Shaping a nanobody against an archaeal bifunctional nuclease family protein

Target, a protein (or one domain of it) from a Thermoproteota archaeon: MSEFVKTRVAGLMALETPLGPSPVVLLEDDKERILLIVIGRAEASSIAVALEGRESEVPLSHDVFLDAMKKFGITLREARIYGIEGQRFLAKLILESSAGTREIEARPSDSIALALRAEVPITVSEDVMEQASFSKSELLGEEGAEEAE

Starting nanobody: QVQLQESGGGLVQAGESLRLSCAASGGILSTYNNGWFRQAPGKEREFVASIRRSDGSTYAMDFVKGRFTISRDNSKNTLYLQMNSLKPEDTAVYYCAARRVRLVGGRLTFNDYWGQGTQVTVSS

The predicted pose of the binder on its target:
Amino acid sequence: MSEFVKTRVAGLMALETPLGPSPVVLLEDDKERILLIVIGRAEASSIAVALEGRESEVPLSHDVFLDAMKKFGITLREARIYGIEGQRFLAKLILESSAGTREIEARPSDSIALALRAEVPITVSEDVMEQASFSKSELLGEEGAEEAE
Amino acid sequence: QVQLQESGGGLVQAGESLRLSCAASGGILSTYNNGWFRQAPGKEREFVASIRRSDGSTYAMDFVKGRFTISRDNSKNTLYLQMNSLKPEDTAVYYCAARRVRLVGGRLTFNDYWGQGTQVTVSS
């Protein structure tokens, strides 16, 4: 099992696909590596709400889920993106209660949405970053080059 | 158009070495991140090793670290995988791959291309 690195949500962007644009969440580590994770539109909206700190009196599904966990004495400790299987990123939530530590498989999008709300780390295994990340300079350099043309 | 073609596979005995080659379209090694993947019968394709276009740094998974070395020769447009101390569990079809992300008009474009694969069989 490789080491895990801490990341932050660097942004949300659209990825061009044959079926139209799809949301992508960008996770950045302290080496300026960017992991791109294609996510659903509802999950992107939930992540955007958390990032922007938008005020809503109506709780979203991720808010309700955390509240339910809290009422049963369960604390989210960490969201981990720990592997790649085929073309899917694998994630889990690290949960703690009086029964000890438990892990639950979850989509990366939901894991990120929950971690942002709980203000806990979003981590990615070194193996995943090495397999699937891109350097930030690659993304920025290519955007600049295309604008010059 | 990205084109990738693997070669160099074959049947070897445990402990022996093979060198795989991946002939790439011109410019691929300098424009794309490149890597090797493998797929054993009945298993999902798994990552083996990669080399980054940005700085040429390499990475290999722990199950092959110290035994497999990825390298490239930009002048020949060829990616290599040197496989030493082969074990029966290394038996698989090996694929080379090229991956790139671009910002185009404020949106991301992701390209993910694969070769046809080359069979490596390691007898015990």

The site combines target strands carrying M13, A14, L15, E16 and L36 with a stretch from E126 to L139, where F134 sits in a loop between acidic helices. The binder's CDR3 covers the hydrophobic side chains, while its CDR2 meets the polar ones around E130 and S133. Numbering is sequential along each chain, rather than following an antibody scheme. Every structure and every effect on binding here is a computer prediction, not a measurement.

The first round makes Y59->G in CDR2, and the predicted effect on affinity is detrimental. The tyrosine hydrogen-bonds to target D127 and lies against D127 and E130. Glycine has no side chain to do either job and only grazes E130. The starting sequence remains the working design.

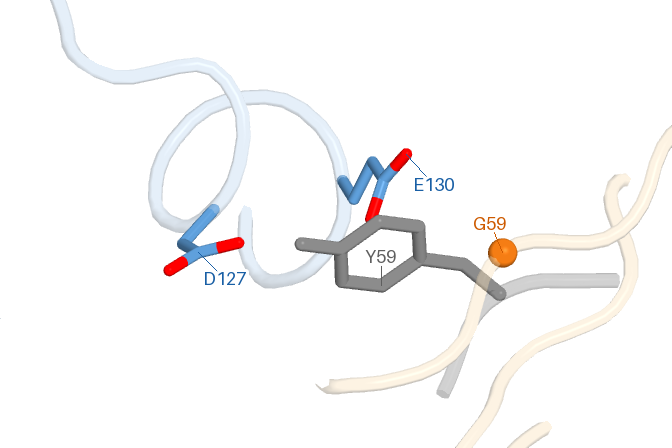
Y59->G beside target D127 and E130, with the old side chain gray, the new one orange and target residues blue. The close-ups each come from a single predicted structure, whose polar contacts are dashed; the text follows the consensus of the predictions, so the two can differ.

V104->I in CDR3 is expected to leave binding about as it is. Either side chain only brushes target E146, so the extra carbon has little to rest on. Binder L108 also loses its packing on target L36, at no evident cost. V104 stays.

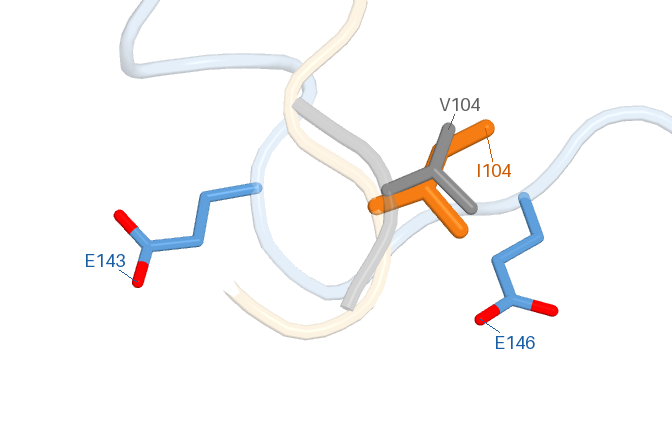
V104->I near target E143 and E146.

S50->N + R100->E, in CDR2 and CDR3, is predicted to be about level with the working design. N50 turns a faint contact with target E130 into a hydrogen bond to its backbone, while position 100 skims target F134 with either charge. Binder F110 gains packing on target L15 and L36, but binder R53 loses its salt bridge to target E138. These changes may offset each other, and the pair is not kept.

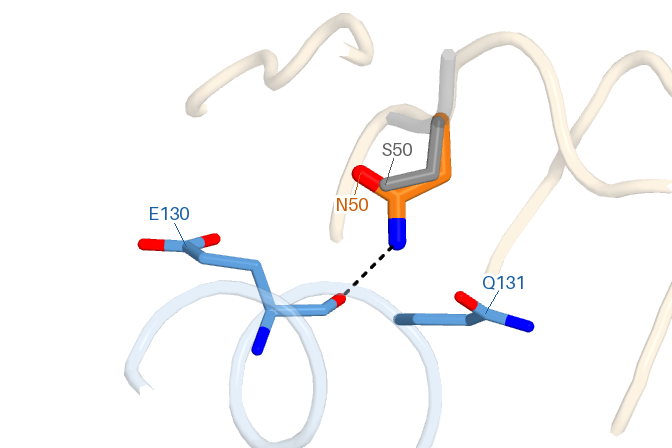
S50->N near target E130 and Q131.

For R52->L in CDR2, the prediction is a large loss of affinity. Although it lies near the like-charged target R33, the arginine hydrogen-bonds to the backbone of target M129 and to both backbone and side chain of S133. Leucine's side chain cannot donate such bonds, and the variant has no reliable docked structure. R52 stays.

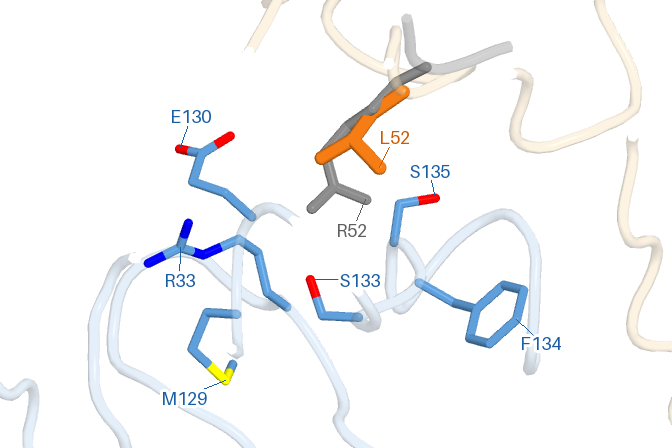
R52->L among target R33, M129, E130 and S133.

The computed effect of R52->Y on affinity is strongly detrimental. Again the complex cannot be modelled with confidence. A hydroxyl on a rigid ring is probably a poor stand-in for arginine's flexible reach and several donors, and the substitution is dropped.

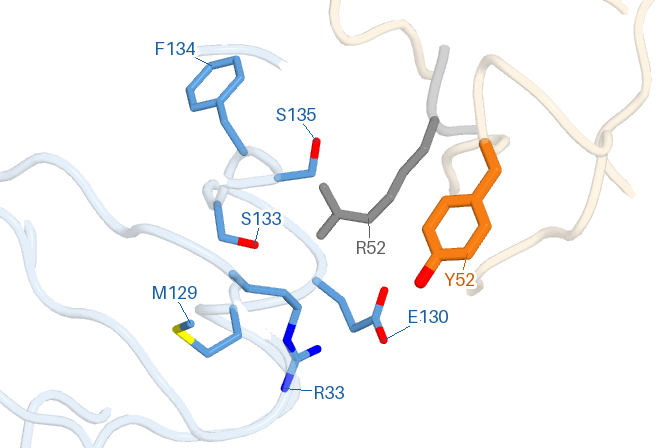
R52->Y laid onto the earlier design's pose, by target R33, M129 and S133.

R99->L in CDR3 greatly weakens predicted binding. The arginine hydrogen-bonds to the backbone of target Q131, and with leucine no trustworthy arrangement emerges. That bond may help seat CDR3 on the target, so R99 looks important, and it stays.

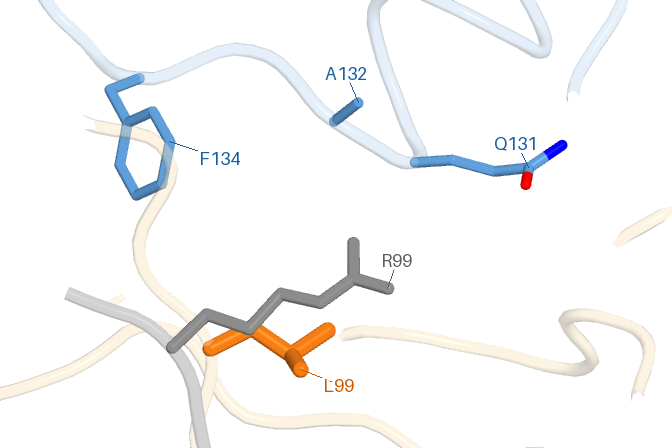
R99->L laid onto the earlier design's pose, by target Q131, A132 and F134.

R52->S is a predicted step back from the working design. Serine is polar but seems too short to reach target M129 and S133, and it makes no lasting contact. Binder L108 also comes off target L36. The penalty is smaller than with leucine or tyrosine, perhaps because a small residue leaves a gap without obstructing anything. It is not adopted.

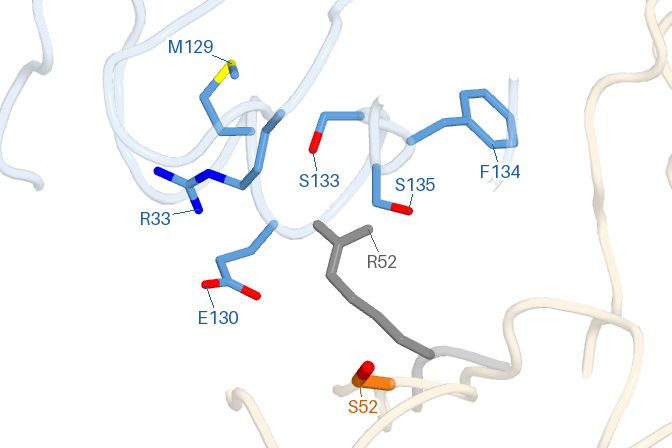
R52->S among target R33, M129, E130 and S133.

With V101->F in CDR3, the expected outcome is a large loss of affinity. Valine nestles against target F134 and L139, whereas the phenylalanine variant finds no dependable fit. Both are hydrophobic, which suggests that the ring is too big for the space. V101 stays.

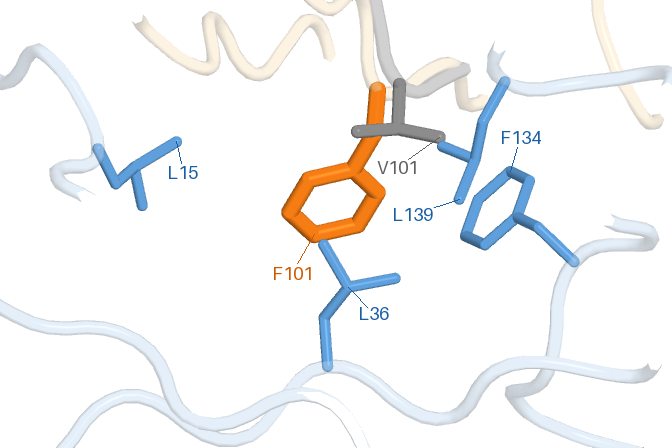
V101->F near target L15, L36, F134 and L139.

The modelled effect of R100->M on affinity is detrimental. Methionine, like arginine, hardly meets target F134. Binder F110 gains packing on target L15 and L36, while binder L108 loses L36. These contacts do not explain the drop, and lost charge alone is an unlikely cause, since the variant carrying E100 holds level. R100 stays.

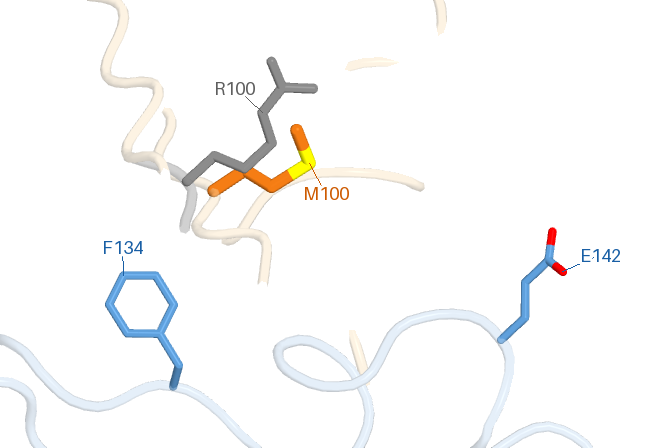
R100->M near target F134 and E142.

S50->Y + R99->W is predicted to weaken binding severely. The pair replaces a serine that grazes target E130 and the arginine bonded to the Q131 backbone with bulky rings, and no credible complex results. Losing R99 could be enough, judging by R99->L, but the tyrosine's share is unknown. Neither is kept.

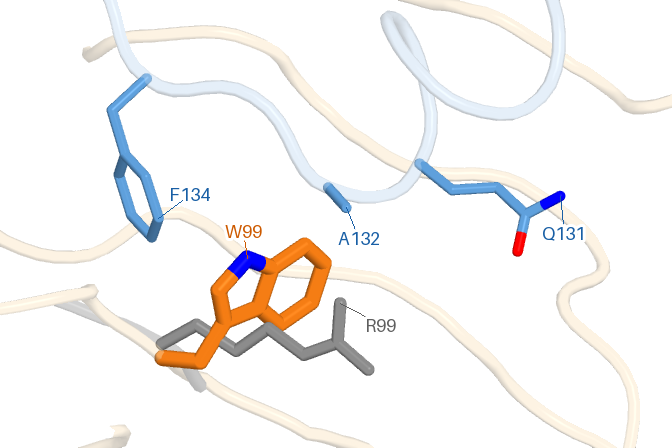
R99->W laid onto the earlier design's pose, by target Q131, A132 and F134.

T31->S in CDR1 is a predicted improvement on the working design. Threonine has no consistent target contact, and serine only brushes target E147, while binder R53 loses its salt bridge to target E138. The contacts do not account for the gain. S31 enters the working design.

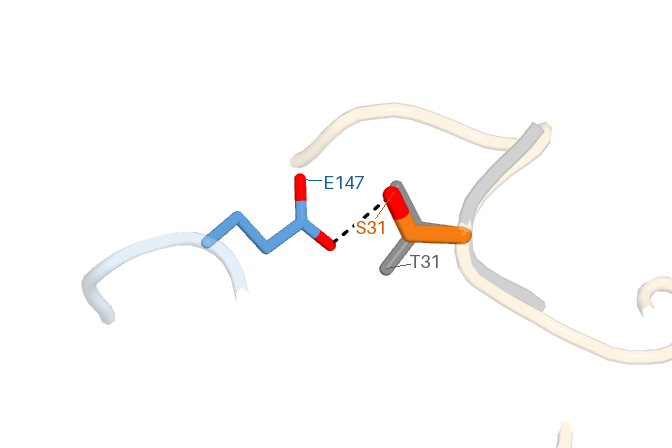
T31->S near target E147.

For R52->W, the predicted outcome is a large loss of affinity. In the updated working design, the arginine forms a salt bridge with target E130 alongside its hydrogen bonds to S133. Tryptophan is uncharged and probably too bulky here, and the variant's placement on the target is uncertain. R52 stays.

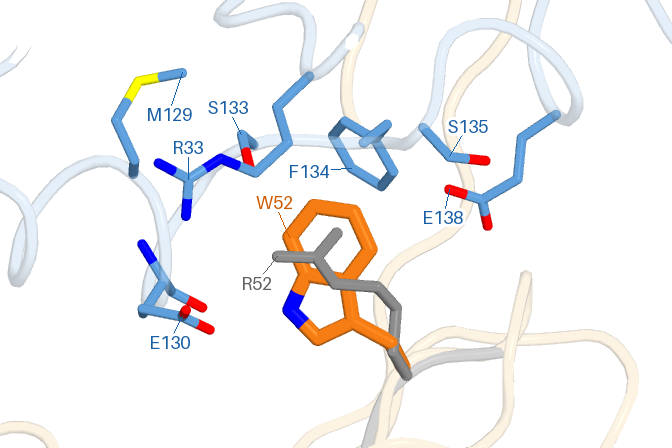
R52->W laid onto the earlier design's pose, by target R33, M129, E130 and S133.

The computed effect of F110->V in CDR3 on affinity is beneficial. Valine still rests on target F134, and its neighbors adjust: binder R99 gains a hydrogen bond to the target A132 backbone, and binder V101 gains packing on target E138. In CDR1, I28 now lies against target E146, though binder V101 and L108 give up target L36 and V24, respectively. The smaller side chain may let the loop settle more comfortably around F134. V110 joins S31 in the working design.

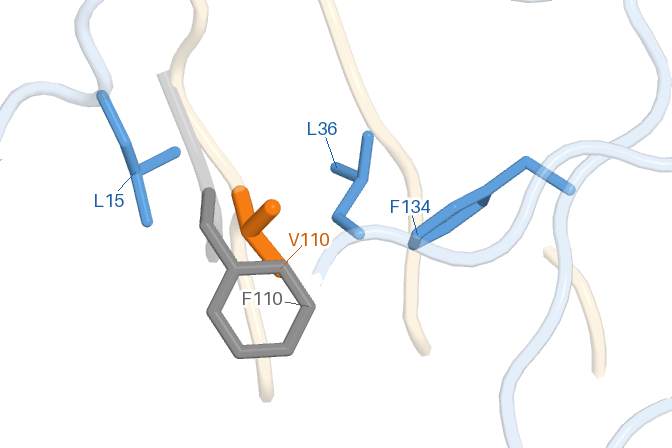
F110->V near target L15, L36 and F134.

R107->I + T109->H, both in CDR3, strengthens modelled binding. R107 has a salt bridge to target E16 and packs on P21. Isoleucine gives up the bridge but spreads across A14, L15, E16 and P21. H109 leans on E16, where threonine only skims L15 and E16. Elsewhere, binder R52 gains packing on target R33, while binder I28 loses target E146 and binder R102 loses a salt bridge to target E147. Fuller coverage of the strand plausibly outweighs the lost ion pairs, although neither substitution can be credited alone. Both are carried forward.

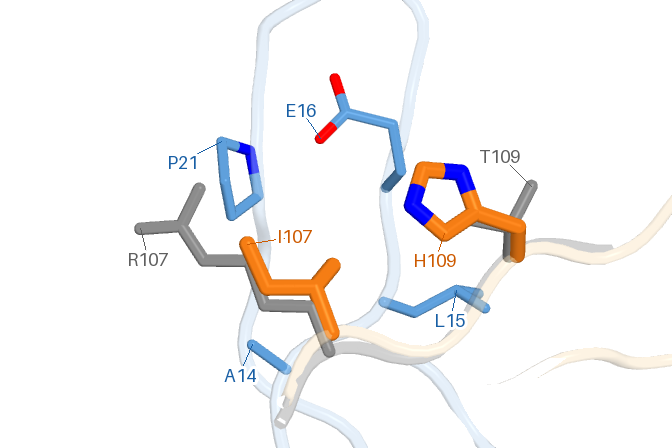
R107->I + T109->H along target A14, L15, E16 and P21.

R99->V + V101->K is predicted to fall far behind the working design. R99 bonds to the target A132 backbone and lies on F134, while V101 packs on F134, E138 and L139. The variant has no convincing bound structure. It removes a hydrogen-bond donor and puts a charge into a largely hydrophobic spot, either of which could be responsible. The pair is discarded.

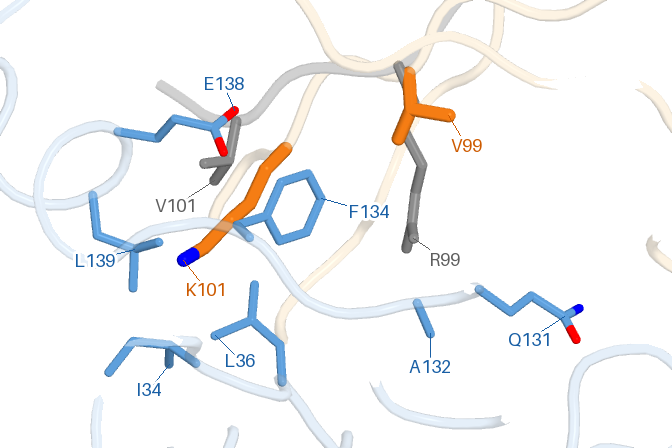
R99->V + V101->K laid onto the earlier design's pose, by target A132, F134, E138 and L139.

With S54->A in CDR2, the prediction is essentially no change in affinity. Both residues sit at the fringe of target S135, so the hydroxyl appears to add little. Binder R52 loses its packing on target R33 and binder R53 its salt bridge to target E143, without a clear penalty. S54 stays.

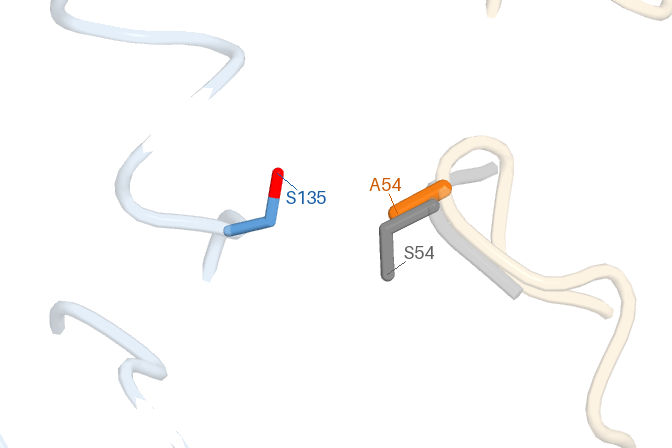
S54->A beside target S135.

The expected effect of Y59->S on affinity is strongly detrimental. Tyrosine now covers target E126, D127 and E130 and hydrogen-bonds to D127, whereas serine keeps only the packing on E130. Binder S54 gains a hydrogen bond to target S135, but binder R52 loses its contacts by packing on target R33 and by salt bridge to E130, and binder R53 loses its bridge to target E138. The ring may therefore brace the rest of CDR2. Y59 stays.

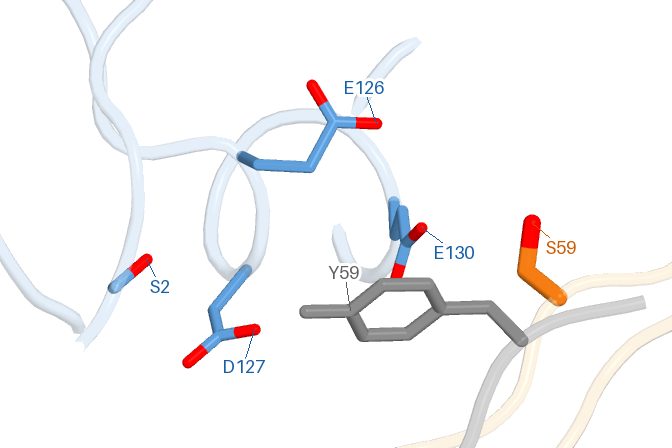
Y59->S near target E126, D127 and E130.

Y59->N weakens predicted binding, though less than serine does. Asparagine likewise packs only on target E130 and misses the bond to D127. Binder R52 suffers the same losses, and binder R53 no longer packs on target E138. A short polar side chain apparently cannot match tyrosine's reach and flat surface, so the substitution is not kept.

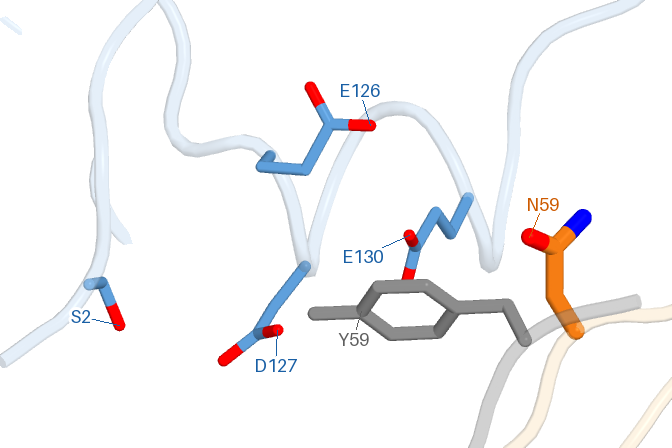
Y59->N near target E126, D127 and E130.

The best design overall carries T31->S + R107->I + T109->H + F110->V. It is predicted to bind far better than the starting nanobody, with a confidently modelled interface.

Final nanobody: QVQLQESGGGLVQAGESLRLSCAASGGILSSYNNGWFRQAPGKEREFVASIRRSDGSTYAMDFVKGRFTISRDNSKNTLYLQMNSLKPEDTAVYYCAARRVRLVGGILHVNDYWGQGTQVTVSS

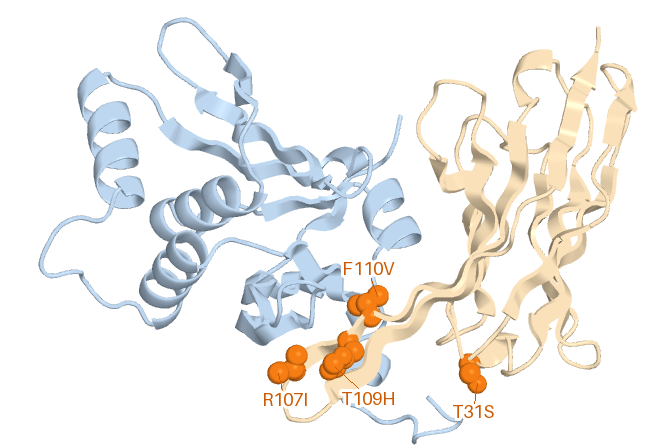
The whole final complex, with the target pale blue, the binder pale orange and side chains that differ from the start as orange spheres.

Against this target, the predictions favor long polar side chains at the E126 to S133 stretch. Binder position 52 wants arginine, to reach target M129, E130 and S133. Position 99 wants arginine for the target backbone near Q131 and A132, and position 59 wants tyrosine to cover the acidic helix and bond to D127.

Around target F134, the predictions favor compact hydrophobic residues, with valine at binder positions 101 and 110. Along target M13 to E16, they favor I107 and H109 as a pair, flanking L108, which packs on the target and hydrogen-bonds backbone to backbone, though it is never varied. Serine is preferred at binder position 31 for unclear reasons, while 54 and 104 tolerate conservative changes. The changes to avoid are replacing R52 or R99, shortening Y59, and putting a large ring at 101, with methionine at 100 and possibly lysine at 101 also disfavored.